Single substitutions in a minibinder against Sgpp

The target is the haloacid dehalogenase-like hydrolase domain-containing protein Sgpp from flowering plants (Mesangiospermae), possibly one domain of it: MADGNPTLGSLATTVPVQAVLFDIDGTLCDSDPLHHVAFQELLLEIGYNNGVPIDDEFFIKNIAGRSDVEAAQNLFPDWDLEKGLKFLEDKEAKYRSLAKERLEPVKGLGKVVQWVKDHGYKRAAVTNAPRINAELMISLLGLSDFFQAVIVGDECEQPKPAPYPYLKAIKELQVSAEHTFIFEDSPSGIRAGVAAGMPVVAVATRNPEKSLLEAGASLLIKDYEDPKLWAALEEIDREEAKLKKAGA

The starting binder is a 71-residue minibinder: MEDWFSSSEDNREENKELAQIALLVFARRRIRFPGLAGDESFRRQYDYYLDAAEEYLTPAEREAVFREAAS

A model of the two together, with the target as the first chain:
């Protein structure tokens, strides 16, 4: 496709498909709003910023994409670092409590999950989220028996956008990158997948479409009901059918 | 392009593993899809891993990667 990832080509280049890899936050579930609510509620509870909520600009500049150490120092420059890190741990616990009540799948997730199962492809979850969060989210989504592996970025040599988490996933599944494709929602995760040599379907849950394409996405979809996705998956089906005929 | 190879001596073994795996993946794609050799984004990524392989792999190890890619 003209607007796909020129580096890695279309999803059909992965035929015969062996595996499909999934990010979690923003890809399986629309979790960002719950992370933001947890953050703001806990900041309000401690009287941060004289009870005035932080704005999106402050969050983007000082917290988003930062290590816990950096975020703690940006939020609480006058606190002992250990105290700031404790706040961030408490924020994660609050997120988990909210997720138990409110976590929702990305629209149409069940359809693509069923498609992968019907084809017998291997699958893994690959996330920069802490393992406790990843396992909770997978469980809440009813996917506890779906993934053969759960790869946590901080348990790798480097997390996303380094390719290590996606390379570890295919090693654990015993598949090759050339027969694997990825669902992701973030520029960081898309860069990791491309650097690992796998085409990426970008789900435009919360990130600007331009940034997802610039990161190297092969296909951009709104959600799992997007006709562009199903056209690409039908092309995979046609190409695999051709190989079965040729081999038969 | 971000640098995923640490200069620390403590990370030399993981750098070697990344170079081997990533070069293999990109070399296989280059062989399977020869048109990618003309794509500038692919070429930059391929060259990046080739340079890393020259730093972290021996000539025999690099040859083994290309032999495996061609098999």

The site combines target helices, which carry T13, P163, Y164, L167, K171 and A195, with loops that carry L8, E157, Q158, A177 and G197. The binder meets this surface mainly through its first helix, with further contacts from W4 and F33 in loops and Y49 in its third helix. All structures here are computed, and every effect on binding is a prediction drawn from them rather than a measurement. Each design makes one substitution in the working design, the best binder up to that point.

Once the Y49F variant is adopted, the binder is predicted to bind the target much more loosely. Binder Y49, in the third helix, hydrogen-bonds to the backbone of target A195. Phenylalanine keeps the aromatic ring but lacks the hydroxyl, and the variant has no reliable placement on the target. The small size of the chemical change suggests that the hydrogen bond matters. Y49 is retained.

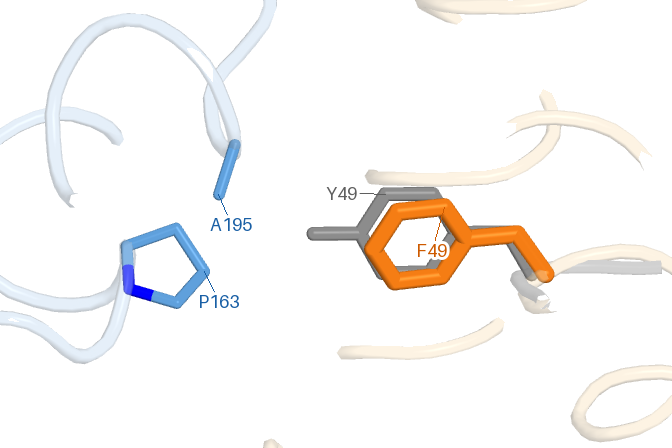
Binder substitution Y49F beside target P163 and A195, with the old side chain in gray, the new one in orange and target residues in blue. In every panel, a dashed line is a polar contact in that particular model; the description keeps to bonds found in a majority of the models.

Predicted binding strength for the F42W variant is lower than for the working design. Binder F42, also in the third helix, has no persistent contact with the target, yet with tryptophan there the binding arrangement becomes uncertain. The contacts do not explain this loss, although the larger indole could disturb the binder's own packing.

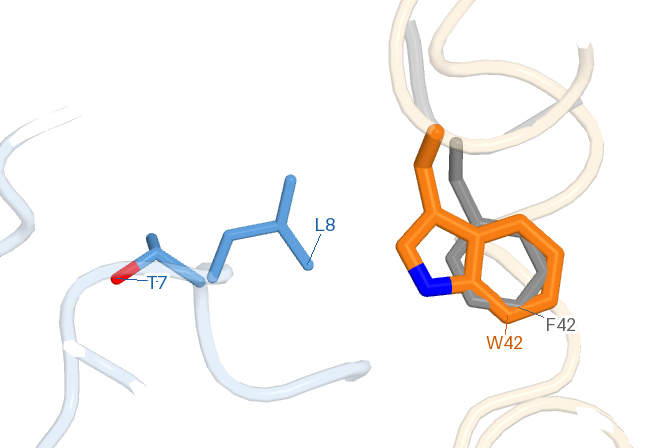
Binder substitution F42W near target T7 and L8.

Following F42Q, the modeled complex shows severely impaired binding. Glutamine replaces the aromatic ring with a flexible, polar side chain, and again no dependable pose emerges. Since both a larger aromatic residue and a polar one do worse, phenylalanine may provide the size and hydrophobicity that support the binder's shape. F42 stays.

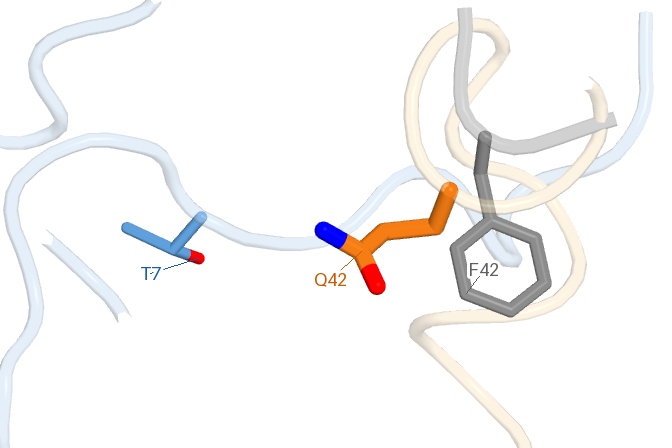
Binder substitution F42Q near target T7.

It seems that V25Q, when placed in the working design, is strongly unfavorable to predicted binding. Binder V25, in the first helix, rests against target A177 and G197, and the glutamine variant cannot be positioned with confidence. Alanine and glycine present a shallow surface suited to a compact nonpolar partner. A longer side chain ending in an amide probably fits it poorly.

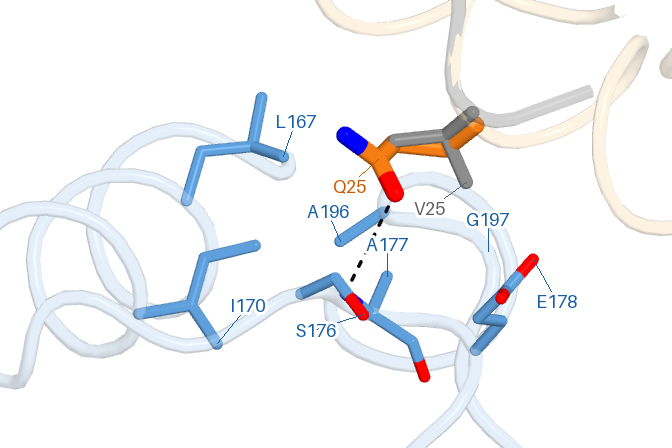
Binder substitution V25Q among target L167, I170, A177, E178 and G197.

With N15W, the binder is expected to hold the target far more loosely. Binder N15, in the first helix, only grazes target Y164, and with tryptophan the complex has no well-defined arrangement. So light a contact is unlikely to account for the loss by itself. More plausibly, there is too little room for an indole beside Y164.

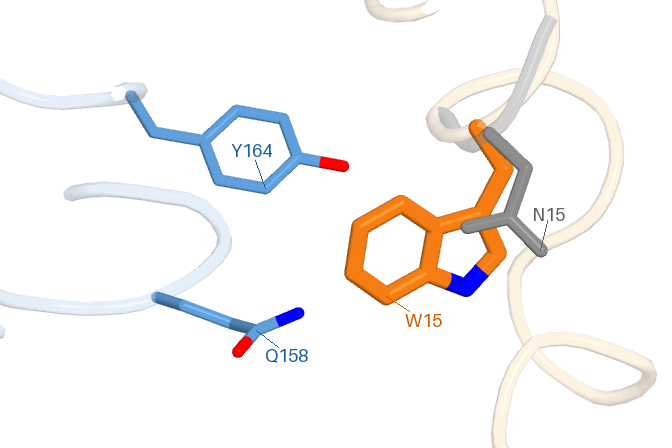
Binder substitution N15W beside target Q158 and Y164.

Computed binding strength for the R29M variant falls well below that of the working design. Binder R29, in the first helix, lies against target L8 and hydrogen-bonds to target T13. Methionine can mimic the nonpolar stem of arginine but has neither its charge nor its hydrogen-bond donors. The pose becomes unreliable, which suggests that the polar end of the side chain is needed.

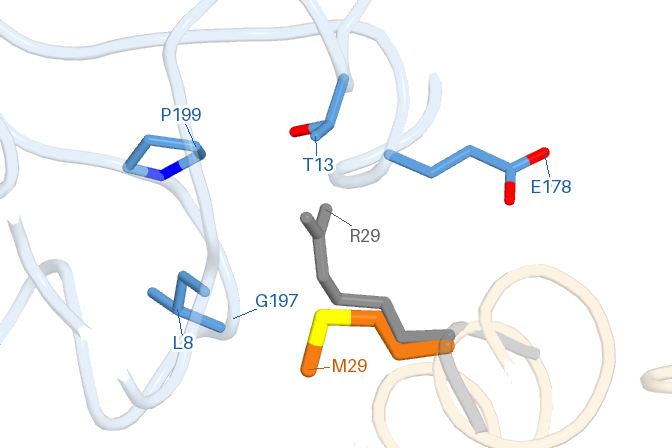
Binder substitution R29M among target L8, T13, E178, G197 and P199.

After E14I, the complex shows a large drop in predicted binding. Binder E14, in the first helix, makes only glancing contact with target E157 and Y164, and the isoleucine variant finds no convincing position on the target. These faint contacts offer little explanation. A branched hydrocarbon may be a poor match for this polar part of the site. The starting sequence remains the working design.

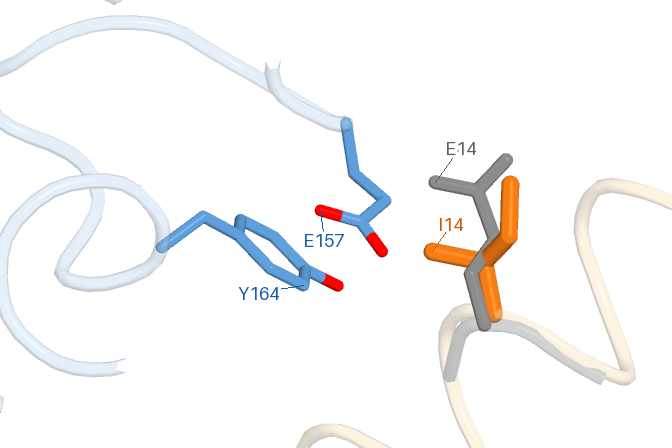
Binder substitution E14I beside target E157 and Y164.

Placed in the working design, A19I appears strongly favorable to binding in the models. Binder position 19 is in the first helix, and neither alanine nor isoleucine has lasting contact with the target. The gains appear elsewhere: the backbone of binder D3 hydrogen-bonds to target Q158, binder F5 settles against target Y164, and binder E14 hydrogen-bonds to that same tyrosine. The effect is therefore likely to be indirect, perhaps because the larger side chain improves internal packing and steadies the N-terminal part of the binder. A19I is carried forward into the working design.

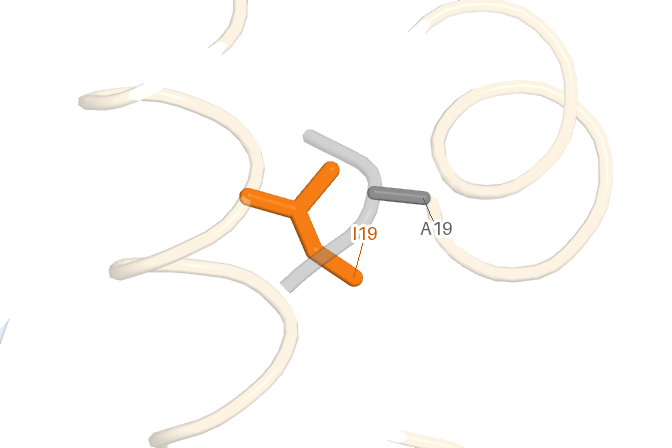
Binder substitution A19I, with no target residue close enough to be drawn.

Once W4Q is introduced, the binder is predicted to bind much more weakly. Binder W4, in the N-terminal loop, covers target A162, P163 and A195 and makes a backbone hydrogen bond to target Q158. Glutamine could in principle keep the backbone bond, but it cannot supply the broad, flat face that suits proline and alanine. The variant lacks a trustworthy pose, consistent with the indole serving as an anchor.

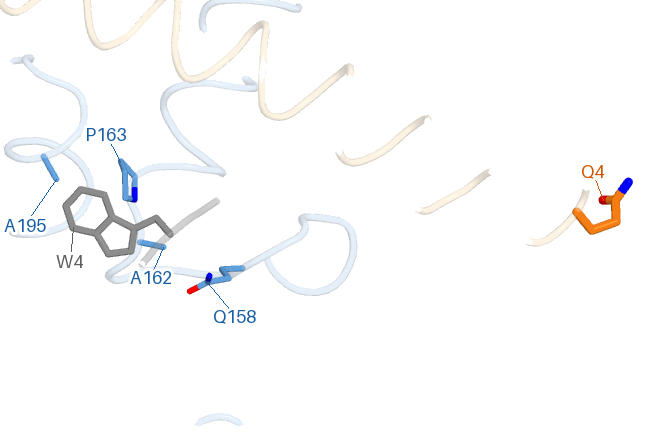
Binder substitution W4Q beside target Q158, A162, P163 and A195.

Modeled binding strength for the Y49L variant is far lower than for the working design. Leucine is hydrophobic but cannot make the hydrogen bond from binder Y49 to the backbone of target A195, and the binder's placement is again uncertain. Both replacements at this position remove the hydroxyl and both bring large losses, with or without a ring. That shared change is the likeliest cause.

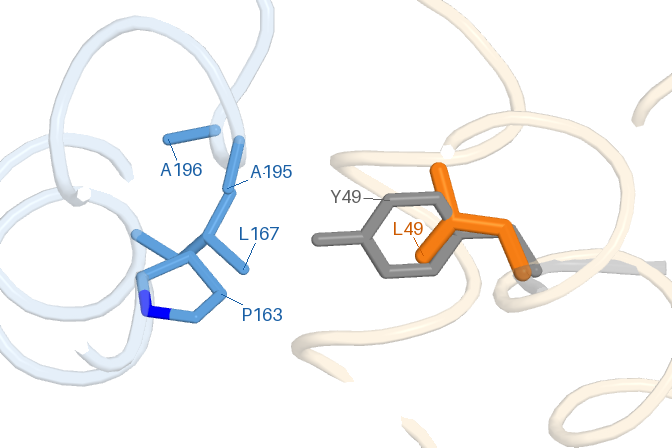
Binder substitution Y49L beside target P163, L167, A195 and A196.

Following L18A, the computed complex shows greatly weakened binding. Binder L18, in the first helix, nestles against target Y164, L167 and K171, where a ring, a leucine and a lysine stem all offer nonpolar surface. With alanine, no firm pose is found. Alanine favors helices, so the loss probably reflects the missing side-chain volume rather than a weaker helix.

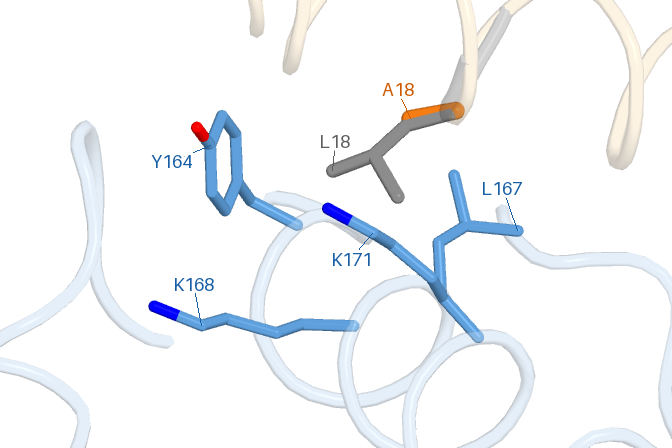
Binder substitution L18A beside target Y164, L167, K168 and K171.

It seems that F5W, when placed in the working design, is highly detrimental to predicted binding. Binder F5, in the N-terminal loop, leans on target Y164. Tryptophan preserves aromatic character, but the variant does not settle into a dependable arrangement. Its wider ring system may not fit the space that phenylalanine occupies.

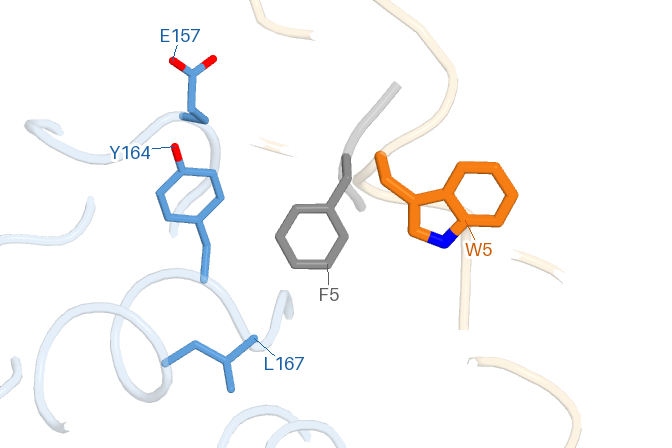
Binder substitution F5W beside target E157, Y164 and L167.

With Q45N adopted, the binder is predicted to bind the target more tightly. Binder Q45, in the third helix, contacts target V194, whereas N45 contacts the neighboring A195. The substitution keeps the amide and shortens the side chain by one methylene. A shorter, less flexible residue may sit more neatly by A195, which binder W4 and Y49 also engage, although the shift in contact does not establish the cause. Q45N joins A19I in the working design.

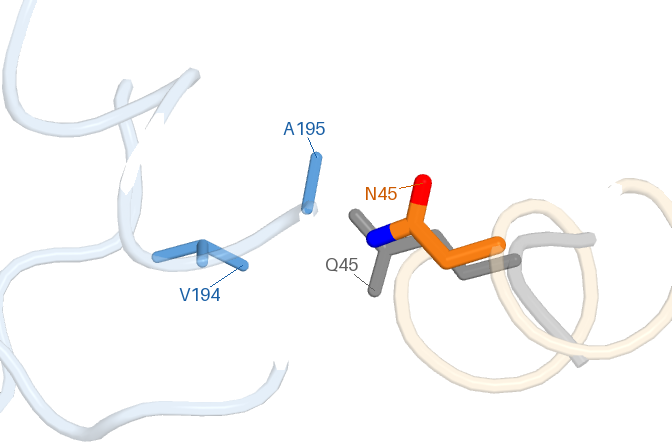
Binder substitution Q45N beside target V194 and A195.

Expected binding strength for the N11Y variant is much lower than for the working design. Binder N11, in the first helix, just brushes target E157, while tyrosine presses against target C156 and E157. Elsewhere, binder E14 loses its salt bridge with target K171, and binder R29 loses its packing against target L8. The bulky ring may shift the helix, gaining local contact at the expense of more useful interactions along its length. N11 is kept.

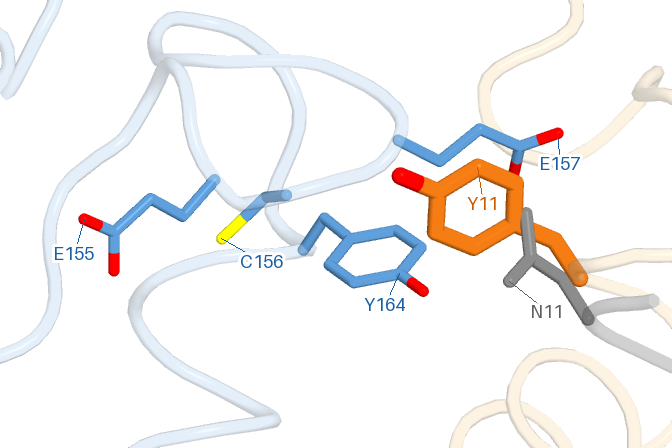
Binder substitution N11Y beside target E155, C156, E157 and Y164.

Following F33Y, the complex shows essentially unchanged binding in the models. Binder F33, in the loop after the first helix, touches target P6 and T13, and tyrosine keeps only the T13 contact. The position appears to tolerate a hydroxyl without benefiting from it. The working design retains F33.

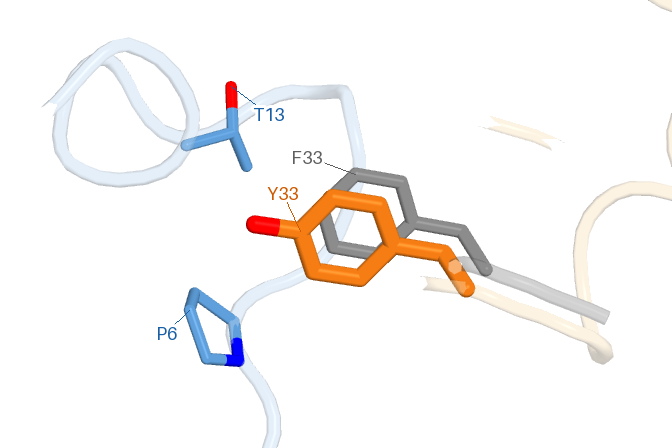
Binder substitution F33Y beside target P6 and T13.

In the working design, F5V appears very unfavorable to predicted binding. Valine is nonpolar but is probably too short to reproduce the contact of binder F5 with target Y164, and the variant's position on the target is poorly defined. With large losses for both tryptophan and valine, this position seems to need the particular size and shape of a phenyl ring.

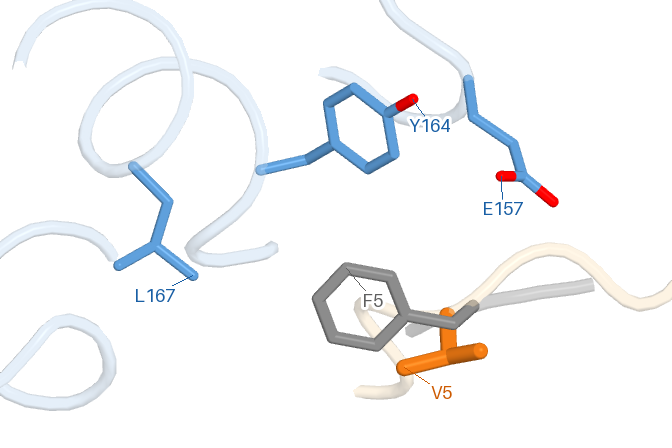
Binder substitution F5V beside target E157, Y164 and L167.

The best design overall carries A19I and Q45N, has a confidently modeled interface, and is predicted to bind far better than the starting binder: MEDWFSSSEDNREENKELIQIALLVFARRRIRFPGLAGDESFRRNYDYYLDAAEEYLTPAEREAVFREAAS

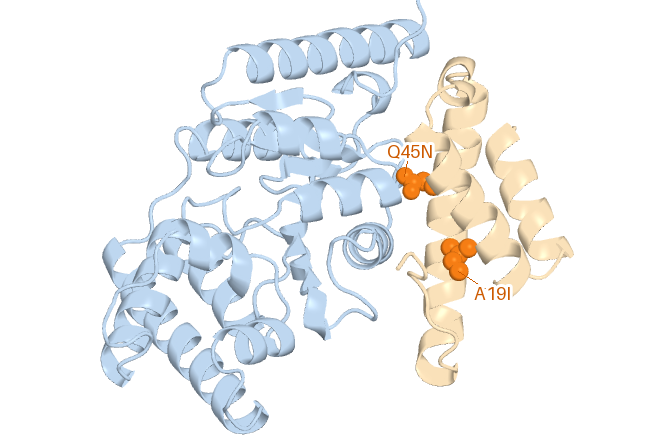
The whole final complex, with the target in pale blue, the binder in pale orange and the side chains changed by A19I and Q45N as orange spheres.

The predictions favor closely fitted nonpolar side chains on the binder: tryptophan at 4 over target A162, P163 and A195, phenylalanine at 5 against target Y164, leucine at 18 across target Y164, L167 and K171, and a compact valine at 25 beside target A177.

They also favor specific polar partners around that packing. In the final model, binder Y49 hydrogen-bonds to the backbone of target A195, and binder R29 to the backbone of target G197. Binder E14 hydrogen-bonds to target Y164 and forms salt bridges with target K168 and K171, while binder N15 hydrogen-bonds to target E157 and Y164. Asparagine is preferred to glutamine at binder position 45, and either phenylalanine or tyrosine serves at 33. Positions without steady target contact count too, with isoleucine favored at 19 and phenylalanine at 42.

The changes to avoid, according to the models, are bulky aromatics at binder positions 11 and 15, loss of the polar groups at 14, 29 and 49, glutamine at 4 or 25, a shortened side chain at 18, and either enlarging or removing the rings at 5 and 42.